Notebook: swaps in a nanobody against a bacterial response regulator

The target was a response regulator from the Rhizobium/Agrobacterium group, a family of bacterial signalling proteins; the sequence may be one domain of it. The binder was a nanobody, numbered straight along the chain, whose three variable loops are called CDR1, CDR2 and CDR3. Structures and binding effects alike came from a structure prediction model's judgement of the interface; nothing was measured.

Target sequence: MEKLRILLAEDEPLISIFFAELLVEMGYEVCAIEVTEDAAVEAATRLKPDLLIVDRHLKQGSGIVAVARILKEGPVSYIFMTGDRLVREEVPANAIILQKPFLDADVDQAIHAAMQAAGRPF
Starting binder: QVQLVESGGGLVQVGGSLRLSCVVSGSTLNALAIGWYRQAPGKRREMVADILSSGYLIYAGSVKGRFTISRDNAKKTSYLQMNNVKPEDTGVYYCRLLTGKLYWGQGTQVTVSS

The two are predicted to dock like this:
Amino acid sequence: MEKLRILLAEDEPLISIFFAELLVEMGYEVCAIEVTEDAAVEAATRLKPDLLIVDRHLKQGSGIVAVARILKEGPVSYIFMTGDRLVREEVPANAIILQKPFLDADVDQAIHAAMQAAGRPF
Amino acid sequence: QVQLVESGGGLVQVGGSLRLSCVVSGSTLNALAIGWYRQAPGKRREMVADILSSGYLIYAGSVKGRFTISRDNAKKTSYLQMNNVKPEDTGVYYCRLLTGKLYWGQGTQVTVSS
Repeated sequence: MEKLRILLAEDEPLISIFFAELLVEMGYEVCAIEVTEDAAVEAATRLKPDLLIVDRHLKQGSGIVAVARILKEGPVSYIFMTGDRLVREEVPANAIILQKPFLDADVDQAIHAAMQAAGRPF
Repeated sequence: QVQLVESGGGLVQVGGSLRLSCVVSGSTLNALAIGWYRQAPGKRREMVADILSSGYLIYAGSVKGRFTISRDNAKKTSYLQMNNVKPEDTGVYYCRLLTGKLYWGQGTQVTVSS
């Protein structure tokens, strides 16, 4: 069975490693961990992930802008992460938001919601 | 097959130093991070230090300033230099490679004696 391939964009290294390990233990594949807007876009173009999980803020850029740039090259499912109160005007109205701190169940629910909305099997 | 073999553990006196090595054999395609974790008796495994593929270095607060992680890509080896060790550093130290999967070594024991 082919695992869902996730690109993770997060600029806090401790959070990114913890989260990547959690995702792998939950049965997903993490195909990239990136810390900047440009690196996330380049990795998404090269690796063609099934799902983006992207922090709103990135080193030297924005996760919101990264997703917008990636979407110009084709459809992809995505989840935004944030630790602050999210301003809904900054993201698409129906975007899946994963508010920090979150539980394992919150992560799994967010992934299923993002993939179900796209009608994509996994 | 990917295998990780740790070495360099042993008995060390408080305030002393040890250098741990982790040799990676097999394919490391899509390597995302290599790092060191430890587990003391009766405790959960915890991260000690990590290197992301981007070059970012991560240290647990309890070891920052005392431990240094490094890597030699030509030798496919990660090192953990442990300086000024404390009794709470006692435990089994594991090397961990993160690709699209998790790979763990068998561990090497470090025992800090007073």

In the starting model the binder sat on a largely greasy face of the target. CDR1 residue L32 lay along target V30, C31, A32 and I33. In CDR2, L52 met I17, I58 met P13, L14 and I17, and Y56 met P13 and V35. In CDR3, L102 covered E21, V24 and E25, while R96 formed a salt bridge with E21. Binder D50 touched I17 but sat near E21, a like charge. From the framework, Y37 hydrogen-bonded to E21 and M47 touched L14. This was the first reference.

The first design carried L52→K in CDR2. The L52→K variant is predicted to bind far less strongly than the reference, which stayed. L52 had rested on target I17; the model found no dependable placement for K52. A likely reason is that a charged lysine gains little beside a greasy isoleucine.

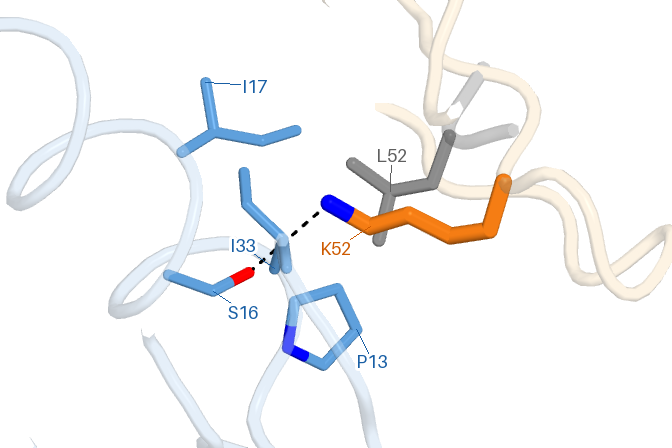
Close-up of L52→K, with the old side chain gray, the new one orange and target residues P13, S16, I17 and I33 blue. Dashes in these pictures mark polar contacts in a single prediction; the description keeps to bonds found in a majority of the models.

Next came L32→Q + L102→V, one swap in CDR1 and one in CDR3. The way I see it, L32→Q + L102→V is a predicted loss for binding, and the reference was kept. L32 had covered V30 to I33 of the target, and L102 had covered E21, V24 and E25. Neither replacement settled into a trustworthy position. Glutamine is polar and valine smaller than leucine, so both may have given up greasy contact, but the pair cannot be separated.

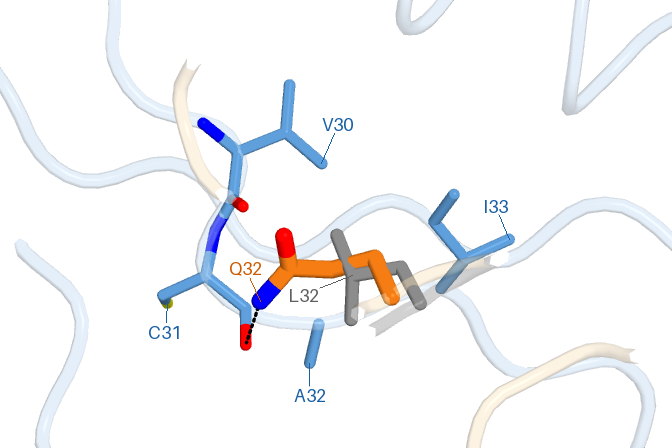
Close-up of L32→Q, with target residues V30, C31, A32 and I33.

The next design changed CDR2 alone, Y56→N. Think of Y56→N as a neutral edit for binding, by the model's estimate; it was not carried forward. Y56 had touched target P13 and V35, whereas the shorter N56 only grazed P13. The lost contact without a predicted penalty suggests that the tyrosine ring was contributing little here.

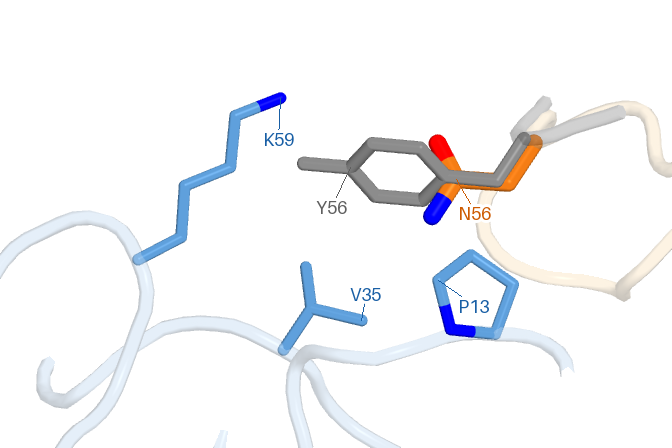
Close-up of Y56→N, with target residues P13, V35 and K59.

L102→H then tested CDR3 by itself. In this binder, L102→H is predicted to reduce binding, so the reference stood. The leucine had lain over E21, V24 and E25 of the target; H102 had no position the model could commit to. Histidine is more polar than leucine, which probably suits the greasy part of this site, around V24, less well.

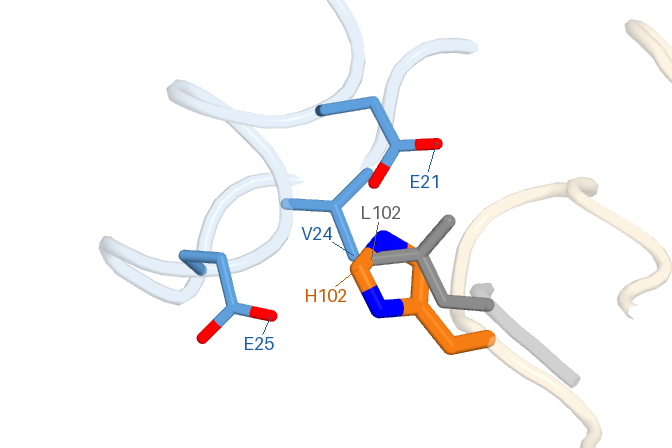
Close-up of L102→H, with target residues E21, V24 and E25.

L32→P followed in CDR1. Introduced into the running best, L32→P produces a predicted gain in binding to the target, and this design became the reference. P32 kept C31 and I33 but gave up V30 and A32. Elsewhere, L52 moved from I17 to I33, L98 reached A20, and the backbone of G100 hydrogen-bonded to target K3. Proline is rigid, so a steadier loop may have outweighed the smaller contact.

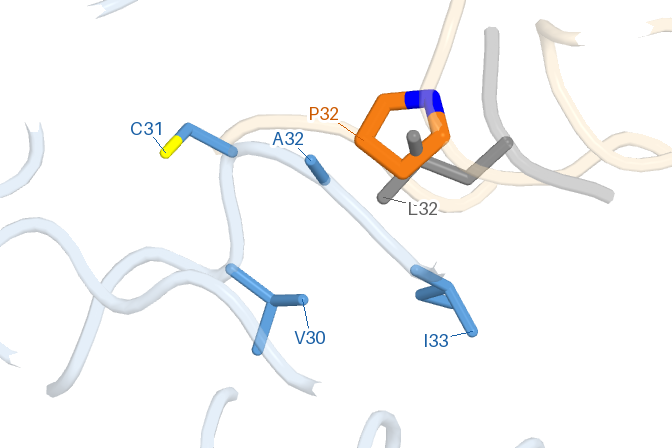
Close-up of L32→P, with target residues V30, C31, A32 and I33.

On that background, N30→D + Y56→D put two acids into CDR1 and CDR2. It is through N30→D + Y56→D that the binder was modified, and its predicted affinity for the target fell a long way; the reference was retained. Position 30 had no steady contact before or after. Y56 had touched V35 and K59, but D56 came near target E34. Repulsion between those like charges is a plausible part of the loss, though the pair hides each swap's share.

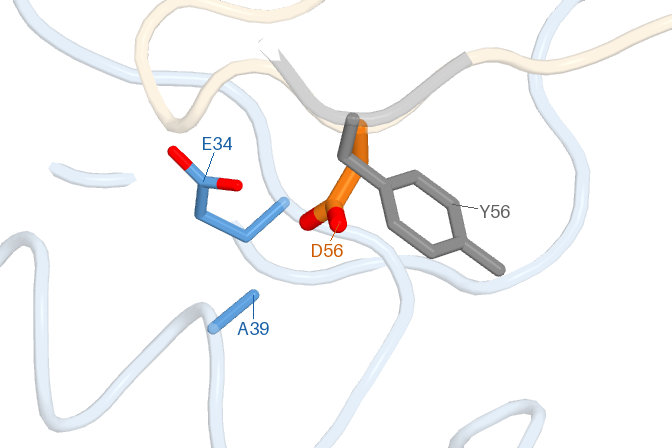
Close-up of Y56→D, the old binder laid onto the new pose, with target residues E34 and A39.

I58→H + L102→H placed a histidine in both CDR2 and CDR3. The I58→H + L102→H variant is predicted to bind far less strongly, and the reference did not change. I58 had met target P13 and I17, and L102 had met E21, V24 and E25; neither histidine was placed with any certainty. Two greasy side chains were exchanged for more polar ones, a likely poor trade on this surface.

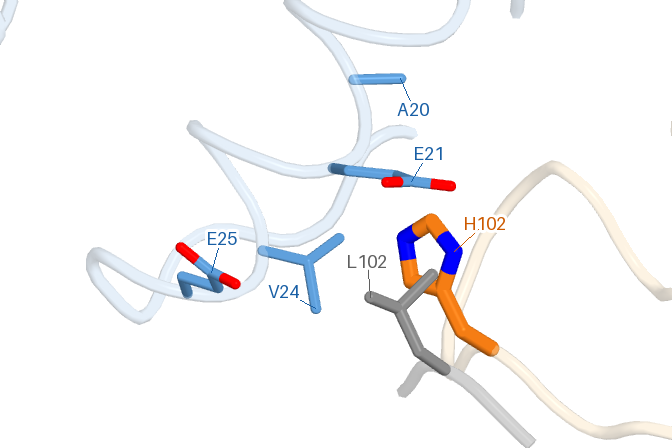
Close-up of L102→H, with target residues A20, E21, V24 and E25.

P32→L + L98→I restored the original CDR1 leucine and reshaped a CDR3 side chain. The way I see it, P32→L + L98→I is a loss for binding in the model, and P32 and L98 remained in the reference. L32 recovered all four neighbors from V30 to I33, yet I98 made only slight contact with I17, A20 and E21, where L98 had sat firmly against A20, E21 and V24. The weaker fit at 98 may have contributed, but so may the loss of proline.

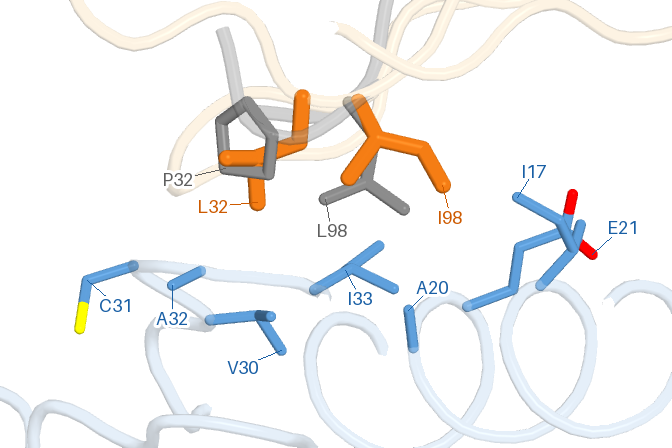
Close-up of P32→L + L98→I, with target residues I17, A20, E21, V30, C31, A32 and I33.

P32→Y + L102→V changed CDR1 and CDR3 together. Think of P32→Y + L102→V as a large predicted downgrade to binding; the reference held. P32 had touched C31 and I33, and L102 had touched E21, V24 and E25, but the model was unsure where either new side chain went. Tyrosine is much bulkier than proline and valine smaller than leucine, so a poor fit at both ends is possible.

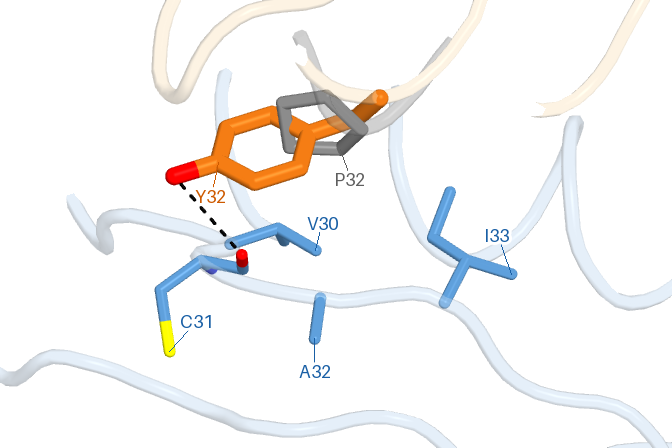
Close-up of P32→Y, with target residues V30, C31, A32 and I33.

Y56→D was then made alone. In this binder, Y56→D is predicted to reduce binding, and Y56 stayed in the reference. The tyrosine had rested on V35 and K59; the aspartate made only faint contact with P13, V35 and K59. Losing the ring had carried no predicted cost in Y56→N, so the likelier culprit is the acid's charge, which found no firm salt bridge with the lysine.

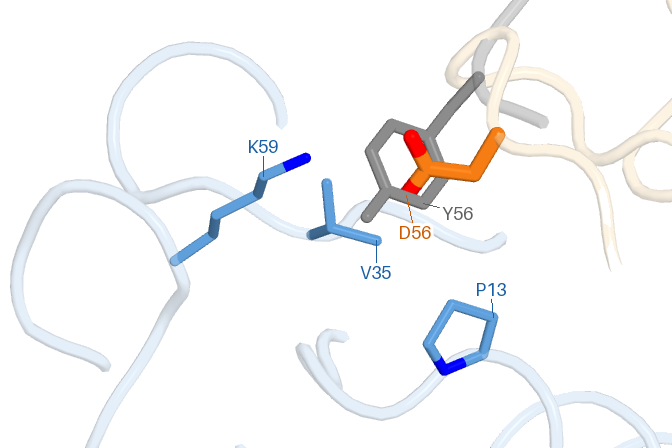
Close-up of Y56→D, with target residues P13, V35 and K59.

L52→I exchanged one greasy CDR2 side chain for another. Introduced into the running best, L52→I produces no net change in predicted binding to the target, and it was not adopted. I52 touched both I17 and I33, where L52 had touched only I33. Nearby, S53 met A32 and hydrogen-bonded to the backbone of I33, and S54 hydrogen-bonded to E34. These extra contacts did not register as a gain; the similar greasy character of the two residues fits a neutral result.

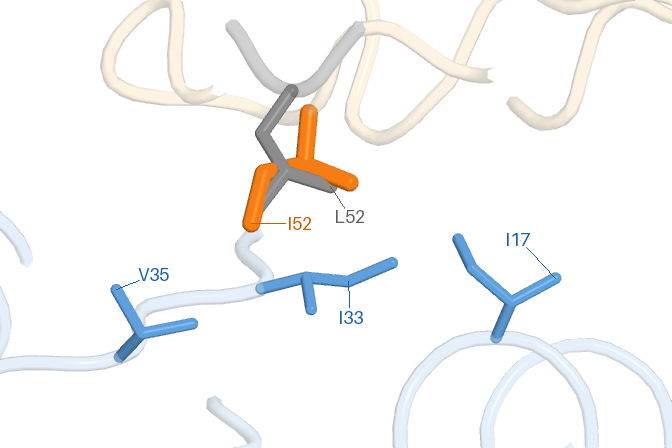
Close-up of L52→I, with target residues I17, I33 and V35.

T28→S + P32→L altered CDR1 twice. It is through T28→S + P32→L that the binder was modified, and its predicted affinity for the target fell; the reference kept T28 and P32. Residue 28 had no steady contact in either form. L32 touched V30, A32 and I33, but L98 lost A20 and G100 lost its backbone hydrogen bond to K3. Losing proline's stiffness is a reasonable suspect, though serine's share is unknown.

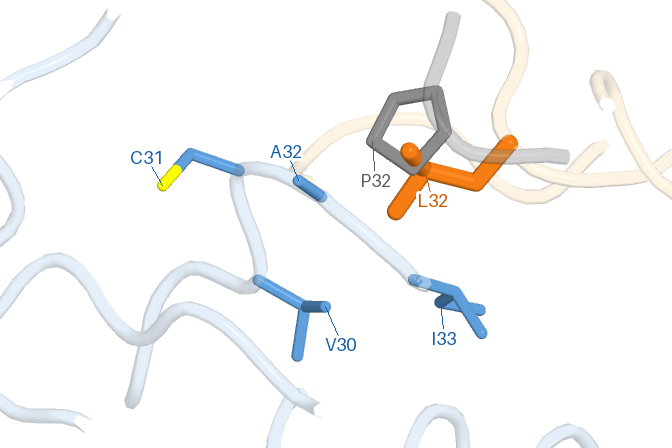
Close-up of P32→L, with target residues V30, C31, A32 and I33.

Y56→D + L102→F joined a CDR2 acid to a CDR3 aromatic. The Y56→D + L102→F variant is predicted to bind more strongly, and it became the reference. D56 now formed a salt bridge with K59 and touched P13. F102 covered A20, E21 and V24 in place of E21, V24 and E25. Since Y56→D alone had been predicted to weaken binding, the gain seems to have needed F102, whose large aromatic ring suits the greasy A20 and V24. Whether F102 would have done as well without D56 was not shown.

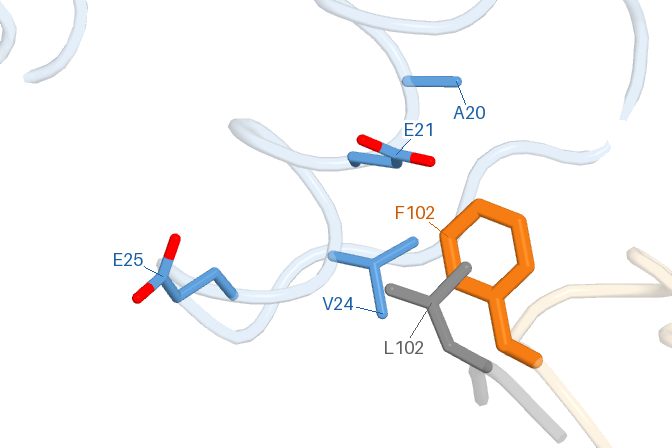
Close-up of L102→F, with target residues A20, E21, V24 and E25.

S53→W + I58→K made two changes within CDR2. The way I see it, S53→W + I58→K is a heavy predicted loss for binding, and neither swap was kept. S53 had hydrogen-bonded to the backbone of I33, and I58 had rested on P13 and L14; the model could not place either replacement reliably. A bulky tryptophan for a small serine, and a charge for a greasy residue, both look ill-suited, but their effects were not separated.

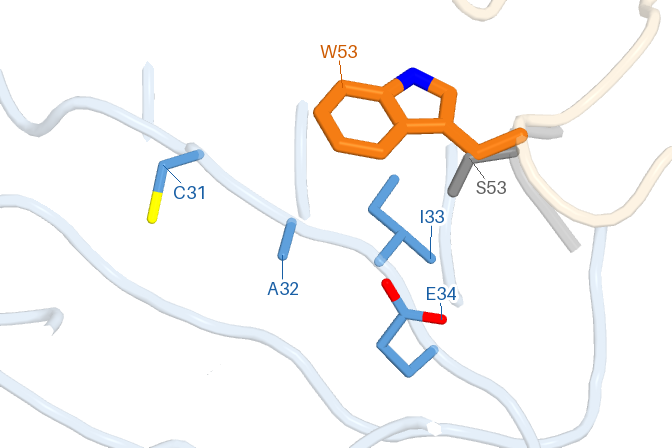
Close-up of S53→W, the variant laid onto the earlier design's pose, with target residues C31, A32, I33 and E34.

D56→Q + R96→Y removed a charge from CDR2 and another from CDR3. Think of D56→Q + R96→Y as a severe downgrade to binding, as modelled; D56 and R96 stayed. In the reference, D56 had a salt bridge with K59 and R96 one with E21. Neither neutral replacement could form such a pair, which probably explains some of the fall, although no firm positions were predicted for them.

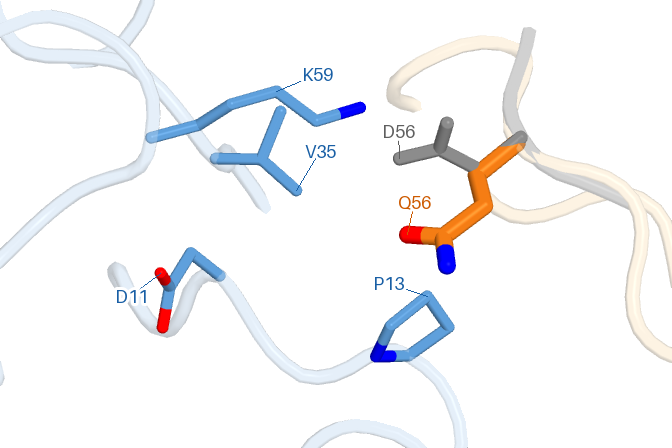
Close-up of D56→Q, the variant laid onto the earlier design's pose, with target residues D11, P13, V35 and K59.

T99→D altered CDR3. In this binder, T99→D is predicted to reduce binding, so T99 remained. Residue 99 had no steady target contact before or after. Around it, P32 lost A32 and I33, while L98 gained them, and S53 traded the I33 backbone for E34. These shifts do not clearly explain the result.

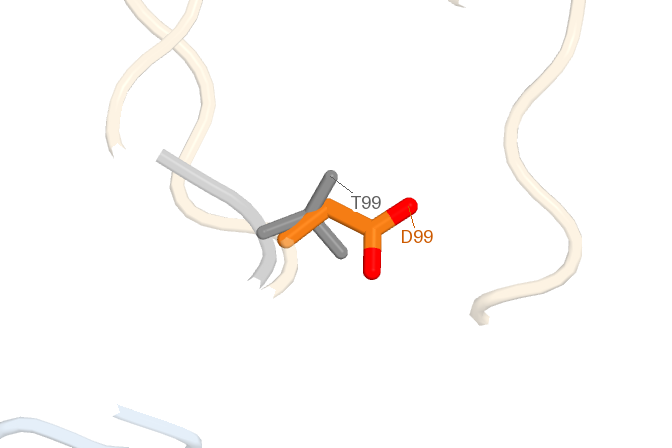
Close-up of T99→D, with no target residue close enough to be drawn.

L57→A + K101→T modified CDR2 and CDR3 away from the main contacts. Introduced into the running best, L57→A + K101→T produces a predicted gain in binding to the target, and both swaps entered the reference. Residue 57 touched nothing steadily in either form, and residue 101 only brushed V24. D50 regained I17 and L52 regained I33, but S53 lost its hydrogen bond and D56 lost P13. The contacts leave the gain largely unexplained, and neither swap can claim it.

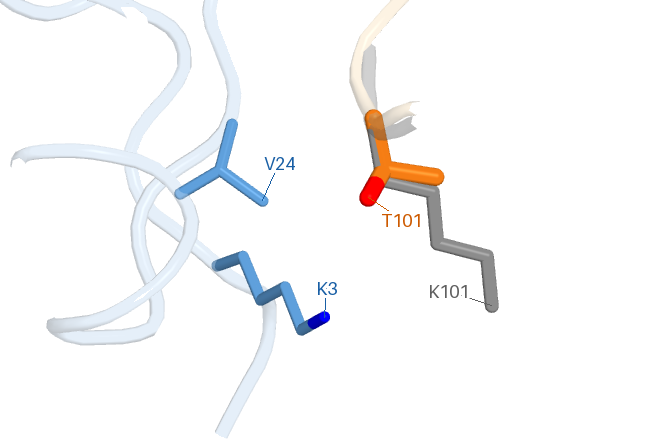
Close-up of K101→T, with target residues K3 and V24.

N30→D was next made by itself, in CDR1. It is through N30→D that the binder was modified, and its predicted affinity for the target held steady; N30 stayed. N30 had only skimmed target R46, while D30 formed a salt bridge with it. Stripping water from two charged groups has a cost, which may have cancelled the benefit.

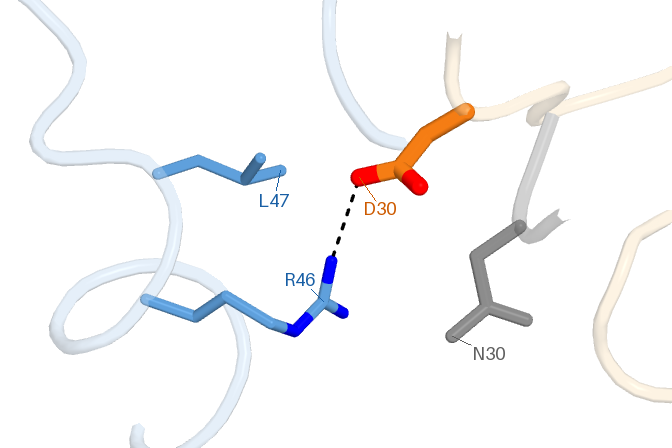
Close-up of N30→D, with target residues R46 and L47.

The best design therefore carried L32→P, Y56→D, L57→A, K101→T and L102→F, and was predicted to bind far more strongly than the starting binder.

Final binder: QVQLVESGGGLVQVGGSLRLSCVVSGSTLNAPAIGWYRQAPGKRREMVADILSSGDAIYAGSVKGRFTISRDNAKKTSYLQMNNVKPEDTGVYYCRLLTGTFYWGQGTQVTVSS

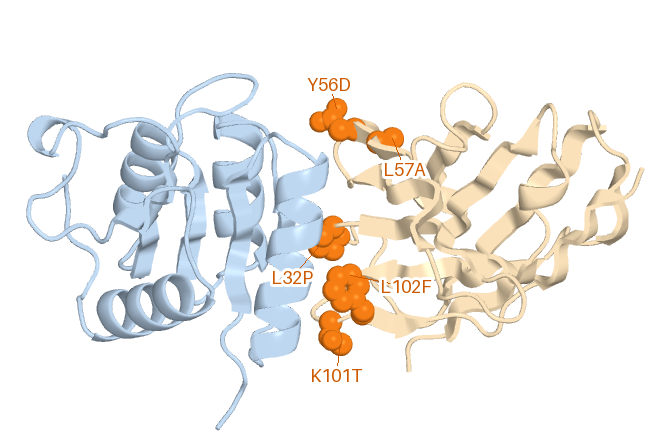
The whole final complex, target pale blue and binder pale orange, with the side chains that differ from the start as orange spheres.

Taken together, the predictions favor a greasy CDR2 core against target P13, L14, I17 and I33. Position 52 accepted leucine or isoleucine but not lysine; position 58 did best as isoleucine, though its polar replacements were only modelled beside other swaps. At 102 they favor a large greasy side chain over A20, E21 and V24: phenylalanine appeared in a gain, histidine alone in a loss, and valine only in losing pairs. Position 32 favored proline, even though leucine touched more of the target.

Charge seemed to pay where it met its opposite. R96 faced E21 in the starting and best designs alike, and D56 faced K59 in the best one, but aspartate at 56 helped only alongside F102. A new salt bridge was no guarantee, as D30 with R46 showed. What the predictions advise against is charge on the greasy patch, an acid drifting toward E34, and an acid at 99. Whether any of these designs really binds remains unknown.